Designing a minibinder against a DUF6915 protein

A tryptophan on one of the target's helices offers a broad aromatic ring for a binder to lean on. The same site includes an arginine, a glutamate, a second tryptophan and a hydrophobic stretch of strand. The target is a DUF6915 domain-containing protein from Alphaproteobacteria, and its partner here is a 67-residue minibinder.

Target sequence: MAHPYHHALSSVKKWGGTVDDYQAIHAWYDSSKAHSADFRHRAMFHHAAGIWQSEAIFGSTITLSTGRIIPTRWVGEQHVREDLGLIPSFTDWVKTIRPEPWMGRTEKIEALADPHLAPPVLEVR

Starting binder: GEHDIEYVVIFKDKDGNPITLDYSGYYSEDLGYPSSSFYSEKKAKEFIEFMKKKYPDVKYEIMRFER

The two are predicted to dock like this:
Amino acid sequence: MAHPYHHALSSVKKWGGTVDDYQAIHAWYDSSKAHSADFRHRAMFHHAAGIWQSEAIFGSTITLSTGRIIPTRWVGEQHVREDLGLIPSFTDWVKTIRPEPWMGRTEKIEALADPHLAPPVLEVR
Amino acid sequence: GEHDIEYVVIFKDKDGNPITLDYSGYYSEDLGYPSSSFYSEKKAKEFIEFMKKKYPDVKYEIMRFER
Repeated sequence: MAHPYHHALSSVKKWGGTVDDYQAIHAWYDSSKAHSADFRHRAMFHHAAGIWQSEAIFGSTITLSTGRIIPTRWVGEQHVREDLGLIPSFTDWVKTIRPEPWMGRTEKIEALADPHLAPPVLEVR
Repeated sequence: GEHDIEYVVIFKDKDGNPITLDYSGYYSEDLGYPSSSFYSEKKAKEFIEFMKKKYPDVKYEIMRFER
């Protein structure tokens, strides 16, 4: 697993500039480590939808300290490819998740005398 | 790579400010994943026509990047 700094060094080799031009973007992709200690933290951002989301956060393009303008997505593509060897979709990450009652299925709750024993009800529209 | 040029579609509001739209469902065969960029201007224009059906009031620009 590459540290964000090592990804940023790789970005410098690809497009020039300095580590500071890239560090925040790479750190953002790896920020999911705060939520999971193993490889599954990458399910949060290491995919095509994460690359799209990075454009919302960092803009469609970035301007390097050299003055060169590159598309923001190149940094995300590099990061994800370096970690996974490919760029999966969000669906690729989640397609094997088993459905659980709370995930998007709703049912009316026939309340029991002790509500904390009742299963949650989710309505699907 | 064998492709020297990437065409990236940029979205702008009526005032020219960059905005983000949901293109996450549009598959780019060139890139091999859902993306708003392509290796030909023709494919970028096709993508724009697709997006205009959902977002007709957006200004679309194609930026050209040497890889």

All the structures and outcomes that follow are computed predictions, and none is an experimental measurement.

In the starting model, binder loop residues T20 and Y23 rest against target W52, while S35, S36 and S37 gather around target R73. From a binder strand, F65 covers target I69, I70, P71 and W74. Each variant is made from the current lead, the best design so far, and compared with it. Mutations are always in the binder, and target residues are marked as such.

1. Problem: What happens when the starting binder takes the loop mutations L31I and S36Y? Solution: The variant scores below the starting design, which remains the lead. Originally, L31 grazes target E77 and R81, and S36 hydrogen-bonds to target R73. The variant cannot be placed reliably, so its contacts are unknown. Tyrosine may be too bulky for the serine's place, but the two effects cannot be separated.

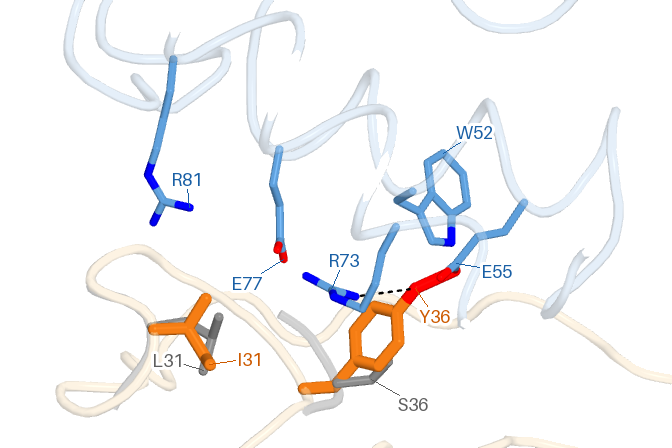
L31I and S36Y with target W52, E55, R73, E77 and R81; close-ups show old side chains in gray, new ones in orange and target residues in blue. The close-ups each come from a single predicted structure, whose polar contacts are dashed; the text goes by what most predictions agree on, which may be fewer bonds.

2. Problem: How does the binder respond to T20P and P34M, which add one loop proline and remove another? Solution: The pair is predicted to stabilize the complex greatly, and both mutations enter the current lead. P20 keeps the threonine's contact with target W52 but not target A56. Where P34 presses on target A48, M34 only brushes that residue and target S89. The hydrogen bond to target R73 passes from S35 to S37, F65 gains target T61, and Y23 loses its hydrogen bond to target E55. Proline restricts the backbone, so a better loop shape is a plausible explanation.

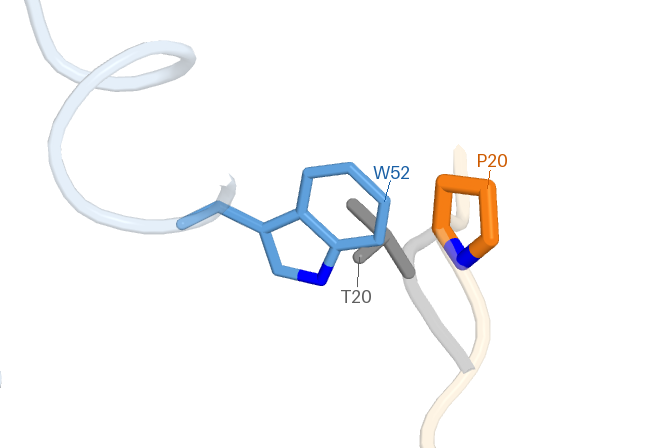
T20P beside target W52, with the old binder laid onto the new pose.

3. Problem: What do Y33V in a loop and E66I in the second strand do? Solution: This variant is expected to be a far weaker binder and is dropped. In the lead, Y33 nestles among target A48, I51, E77 and I87 and hydrogen-bonds to that glutamate, while E66 makes a backbone hydrogen bond with target R68. No dependable arrangement emerges for the variant, though valine seems too short to fill the ring's space.

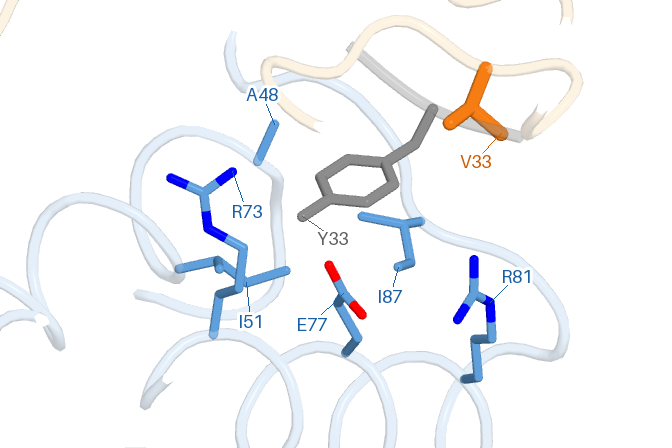
Y33V laid onto the earlier design's pose, with target A48, I51, R73, E77, R81 and I87.

4. Problem: Does M63K, a new charge on the second strand, suit the site? Solution: It is predicted to destabilize the complex severely, so methionine stays. M63 lies against target T61, whereas K63 meets target I69 and the binder moves. E6 gains a salt bridge with target R73, and V8 and V9 reach target S60, but P20 leaves target W52 and L31 loses a backbone hydrogen bond with target R81. The new contacts apparently fail to make up for the disturbed fit.

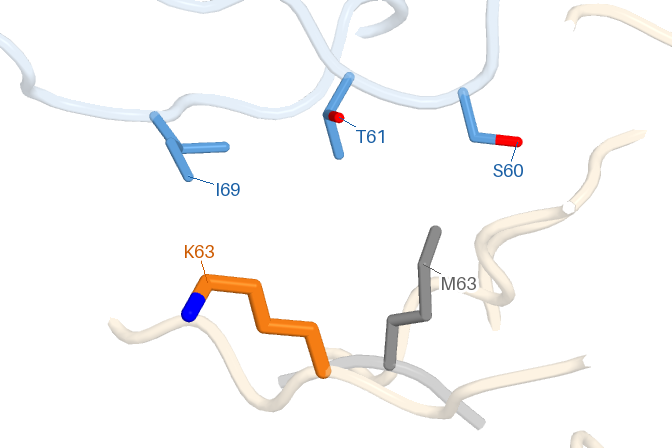
M63K with target S60, T61 and I69.

5. Problem: What follows from the loop mutations Y33A and S37V? Solution: The variant scores far below the current lead and is set aside. Its position on the target is uncertain, leaving chemistry as the only guide. Alanine lacks both the ring and the hydroxyl that Y33 brings to target E77, and valine's side chain cannot hydrogen-bond to target R73 as serine can. Either loss could matter.

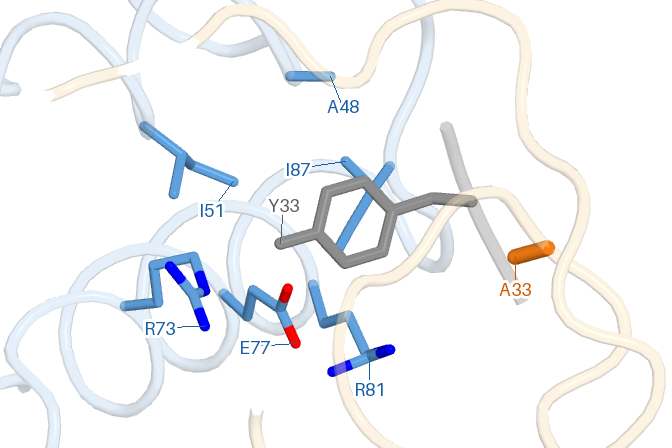
Y33A with target A48, I51, R73, E77, R81 and I87.

6. Problem: How do larger side chains, Y33W and S37Q, fare at those positions? Solution: A much weaker binder is expected, and the lead is unchanged. Tryptophan is still aromatic and glutamine still polar, yet the model finds no trustworthy placement. The double ring may crowd the space by target E77 and I87, or glutamine may overshoot target R73.

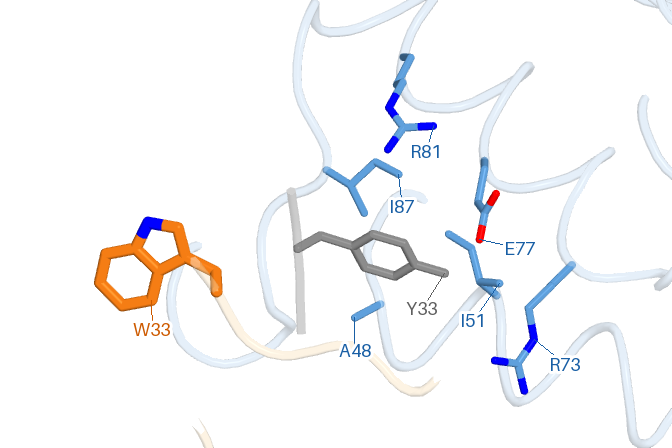
Y33W laid onto the earlier design's pose, with target A48, I51, R73, E77, R81 and I87.

7. Problem: What does the single loop mutation L21F do? Solution: It is predicted to stabilize the complex and is carried forward. L21 has no lasting target contact in the lead, but F21 makes a backbone hydrogen bond with target W52, and neighboring P20 gains contact with target A56. Since the bond involves the backbone, the ring probably helps indirectly, by positioning the loop.

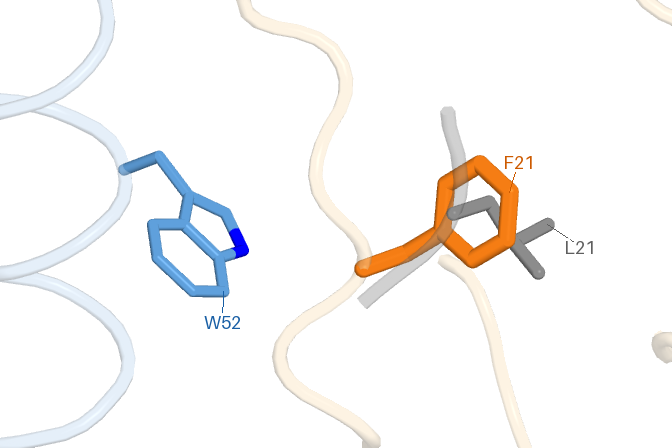
L21F beside target W52, with the old binder laid onto the new pose.

8. Problem: What comes of pairing Y27W in a loop with E46R in the helix? Solution: The pair scores far below the current lead and is discarded. Neither original residue holds a steady contact, while W27 skims target P115 and R46 rests on target V121. However, the binder moves, separating V8 from target R73 and Y23 from target W52, and breaking the backbone bond between L31 and target R81. Those losses seem to outweigh the gains.

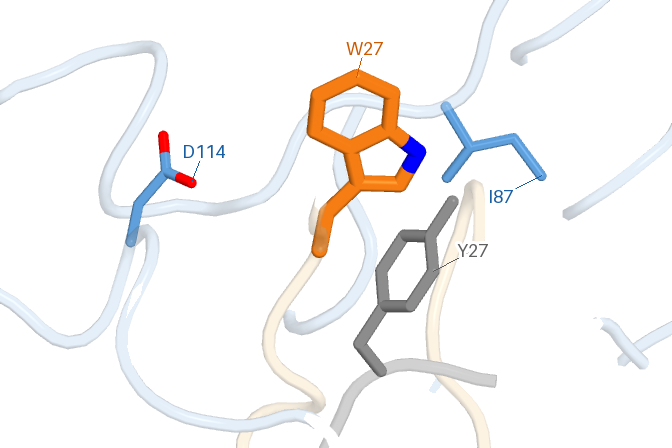
Y27W with target I87 and D114, with the old binder laid onto the new pose.

9. Problem: How does K43Y in the helix affect the complex? Solution: The variant scores about level with the current lead, which keeps its lysine. Neither side chain engages the target consistently, which may explain the tolerance. P20 loses contact with target A56 at no evident cost.

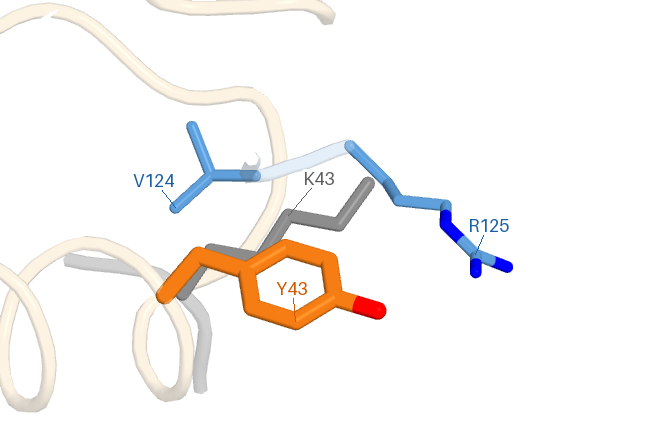
K43Y with target V124 and R125.

10. Problem: What if L31G and S37G put glycine at two loop positions? Solution: The mutations are predicted to destabilize the complex greatly, and neither is kept. Position 31 trades its backbone bond with target R81 for a faint touch on target L86, and position 37 lets go of target R73. The binder resettles with F11 and F21 on target W52 and P18 on target E55. Glycine's flexibility may leave the loop too loose to hold its earlier shape.

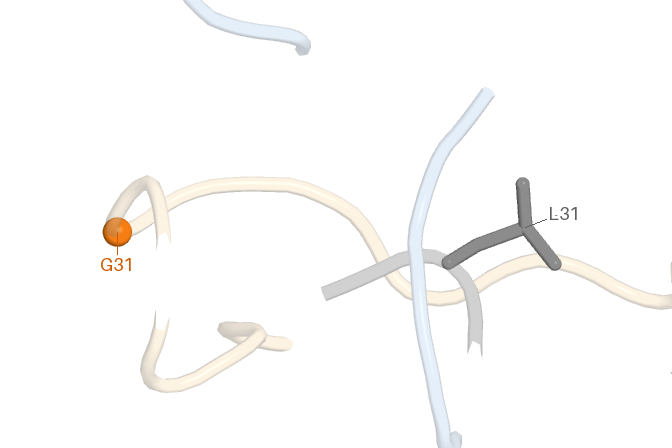
L31G, with the old binder laid onto the new pose and no target residue near enough to draw.

11. Problem: What is the effect of E6V in the first strand together with K43E in the helix? Solution: The variant is expected to be a far weaker binder, so the lead stands. E6 sits near the like-charged target E77, but it also lies against target W74 and hydrogen-bonds to it. Losing that bond may cost more than relieving the repulsion saves. The variant has no reliable docked structure, however, and the charge reversal at 43 could contribute.

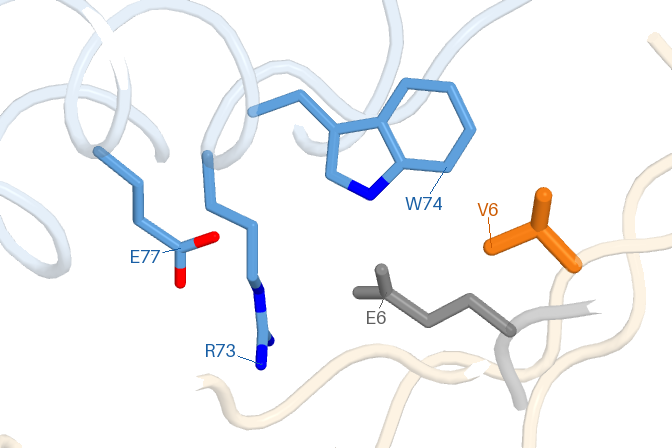
E6V with target R73, W74 and E77.

12. Problem: Where do D22W in a loop and F50V in the helix leave the design? Solution: Predicted binding is about the same, and the lead is retained. D22 contacts target W52, whereas W22 reaches target L122; position 50 has no steady partner in either form. The binder shifts, with P20 and Y23 coming off target W52. The new hydrophobic contact may offset those losses.

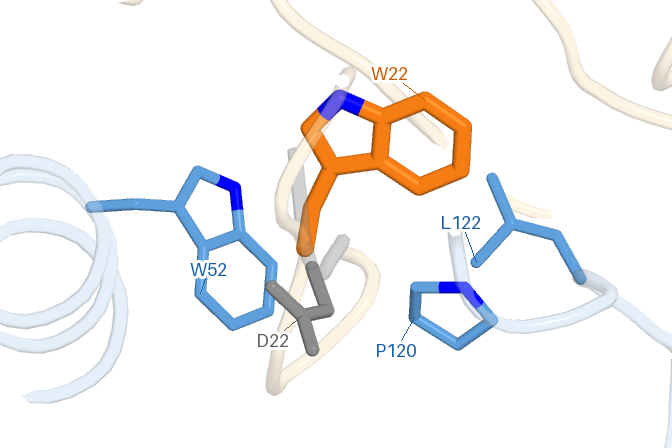
D22W with target W52, P120 and L122.

13. Problem: Do added aromatic rings, S28Y in a loop and E46F in the helix, make a difference? Solution: This variant scores far below the current lead and goes no further. Neither position has a persistent target contact before or after. Even so, the binder moves, Y23 leaves target W52, and L31 loses its backbone bond with target R81. The harm looks indirect, and the contacts do not reveal its source.

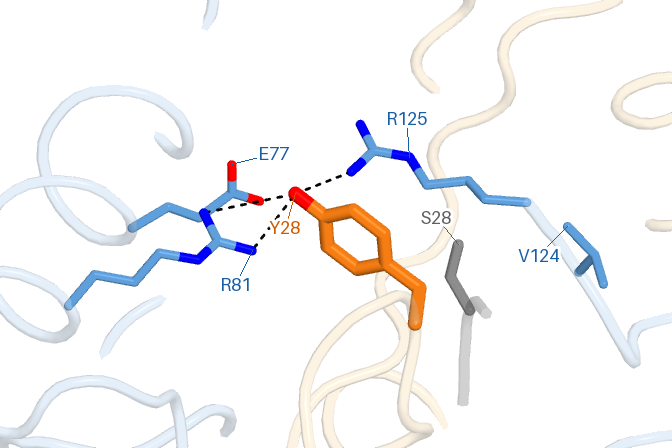
S28Y with target E77, R81, V124 and R125.

14. Problem: What happens when S36Q lengthens a polar loop side chain? Solution: The mutation is predicted to destabilize the complex sharply, and serine stays. S36 hydrogen-bonds to target R73, while Q36 merely lies against it. The binder shifts, and S37 loses its own bond to that arginine. With no second mutation involved, this suggests that position 36 needs a short hydrogen-bonding side chain.

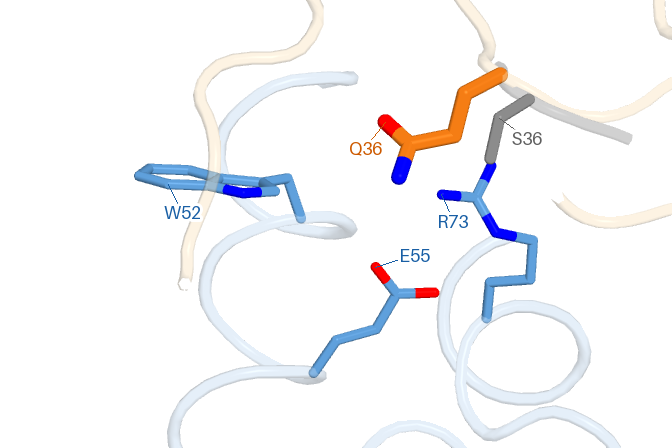
S36Q with target W52, E55 and R73.

15. Problem: How does the binder take Y27V in a loop and F47V in the helix? Solution: It is expected to be a much weaker binder, and both mutations are dropped. Neither the old rings nor the valines contact the target steadily, yet the binder moves, parting Y33 from target I51 and breaking the L31 backbone bond with target R81. The rings may support the binder's own fold.

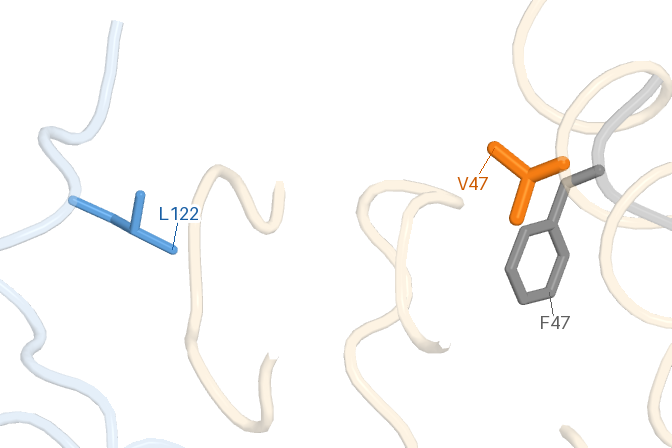
F47V with target L122.

16. Problem: What results from the loop mutations G25Q and Y33H? Solution: The variant scores above the current lead and replaces it. Position 25 has no steady target contact either way. H33 still lies against target E77 and I87, but gives up the tyrosine's hydrogen bond and its contacts with target A48 and I51. Y23 gains packing against target E55, while V8 leaves target R73 and P20 leaves target W52 and A56. These contacts do not readily explain the gain. A compact ring may fit well, or glutamine may steady the loop.

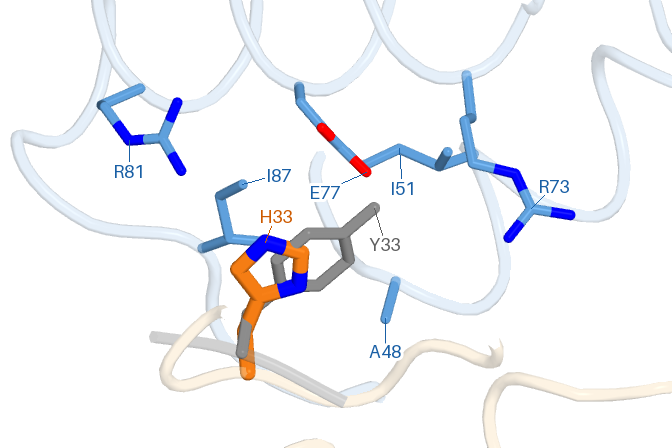
Y33H with target A48, I51, R73, E77, R81 and I87.

17. Problem: What do V8Q and V9W do to the first strand's fit? Solution: Together they are predicted to destabilize the complex heavily, so both valines remain. Q8 keeps the contact with target P71 and adds packing and a hydrogen bond with target R73, which position 9 only grazes in either form. The binder shifts, and M34 loses target S89. The new bond may pull the arginine out of place, or tryptophan may strain the binder.

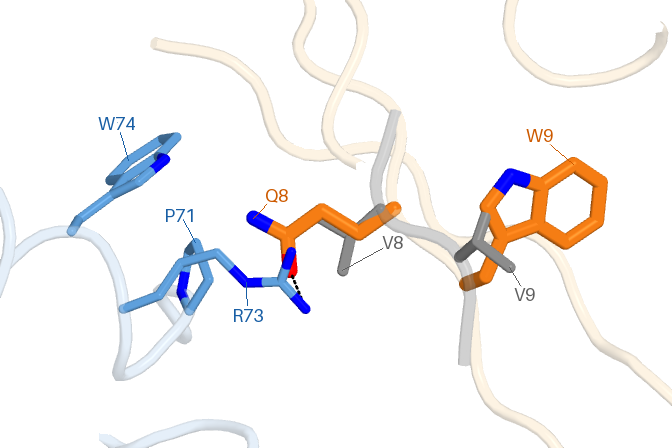
V8Q and V9W with target P71, R73 and W74.

18. Problem: How do F21Y in a loop and K43F in the helix compare with the lead? Solution: The variant scores far below it and is not kept. Y21 preserves the backbone bond with target W52, position 43 still has no steady partner, and M34 loses target S89. So small a change in contacts leaves the drop unexplained. The earlier tolerance of K43Y casts some suspicion on the new hydroxyl at 21, without isolating it.

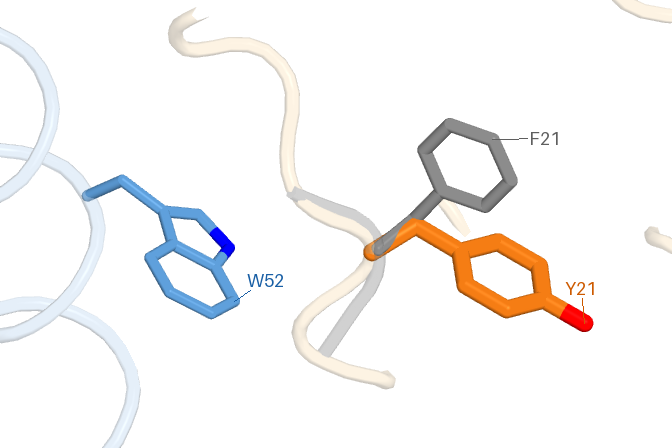
F21Y beside target W52.

The best design overall is variant 16, which carries T20P, L21F, G25Q, Y33H and P34M. It scores far above the starting binder, and its interface is modelled with confidence.

Final binder: GEHDIEYVVIFKDKDGNPIPFDYSQYYSEDLGHMSSSFYSEKKAKEFIEFMKKKYPDVKYEIMRFER

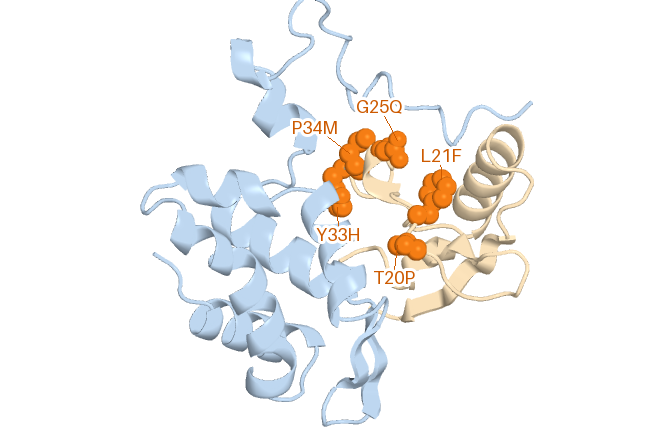
The whole final complex, with the target in pale blue, the binder in pale orange and side chains that differ from the start as orange spheres.

What does this target want from a binder? Around target W52, the predictions favor a loop with proline at 20 and phenylalanine at 21, where the backbone forms a hydrogen bond while D22 and Y23 supply the packing. At target R73, they favor short, hydrogen-bonding serines at 36 and 37. Beside target E77 and I87, a single ring at 33, histidine or tyrosine, appears to suit best, followed by methionine at 34, although mutations at 20, 33 and 34 were only tried in pairs. On the strands, the favored design keeps E6 against target W74, V8 against target P71, methionine at 63, and the broad ring of F65 across the target's hydrophobic patch.

The predictions argue against longer side chains at 36 and lysine at 63. More tentatively, they disfavor small or oversized residues at 33, glycines at 31 and 37, and stripping the rings from 27 and 47. An extra contact seldom pays in these models if the binder moves, and even residues that stay clear of the target can change the predicted fit.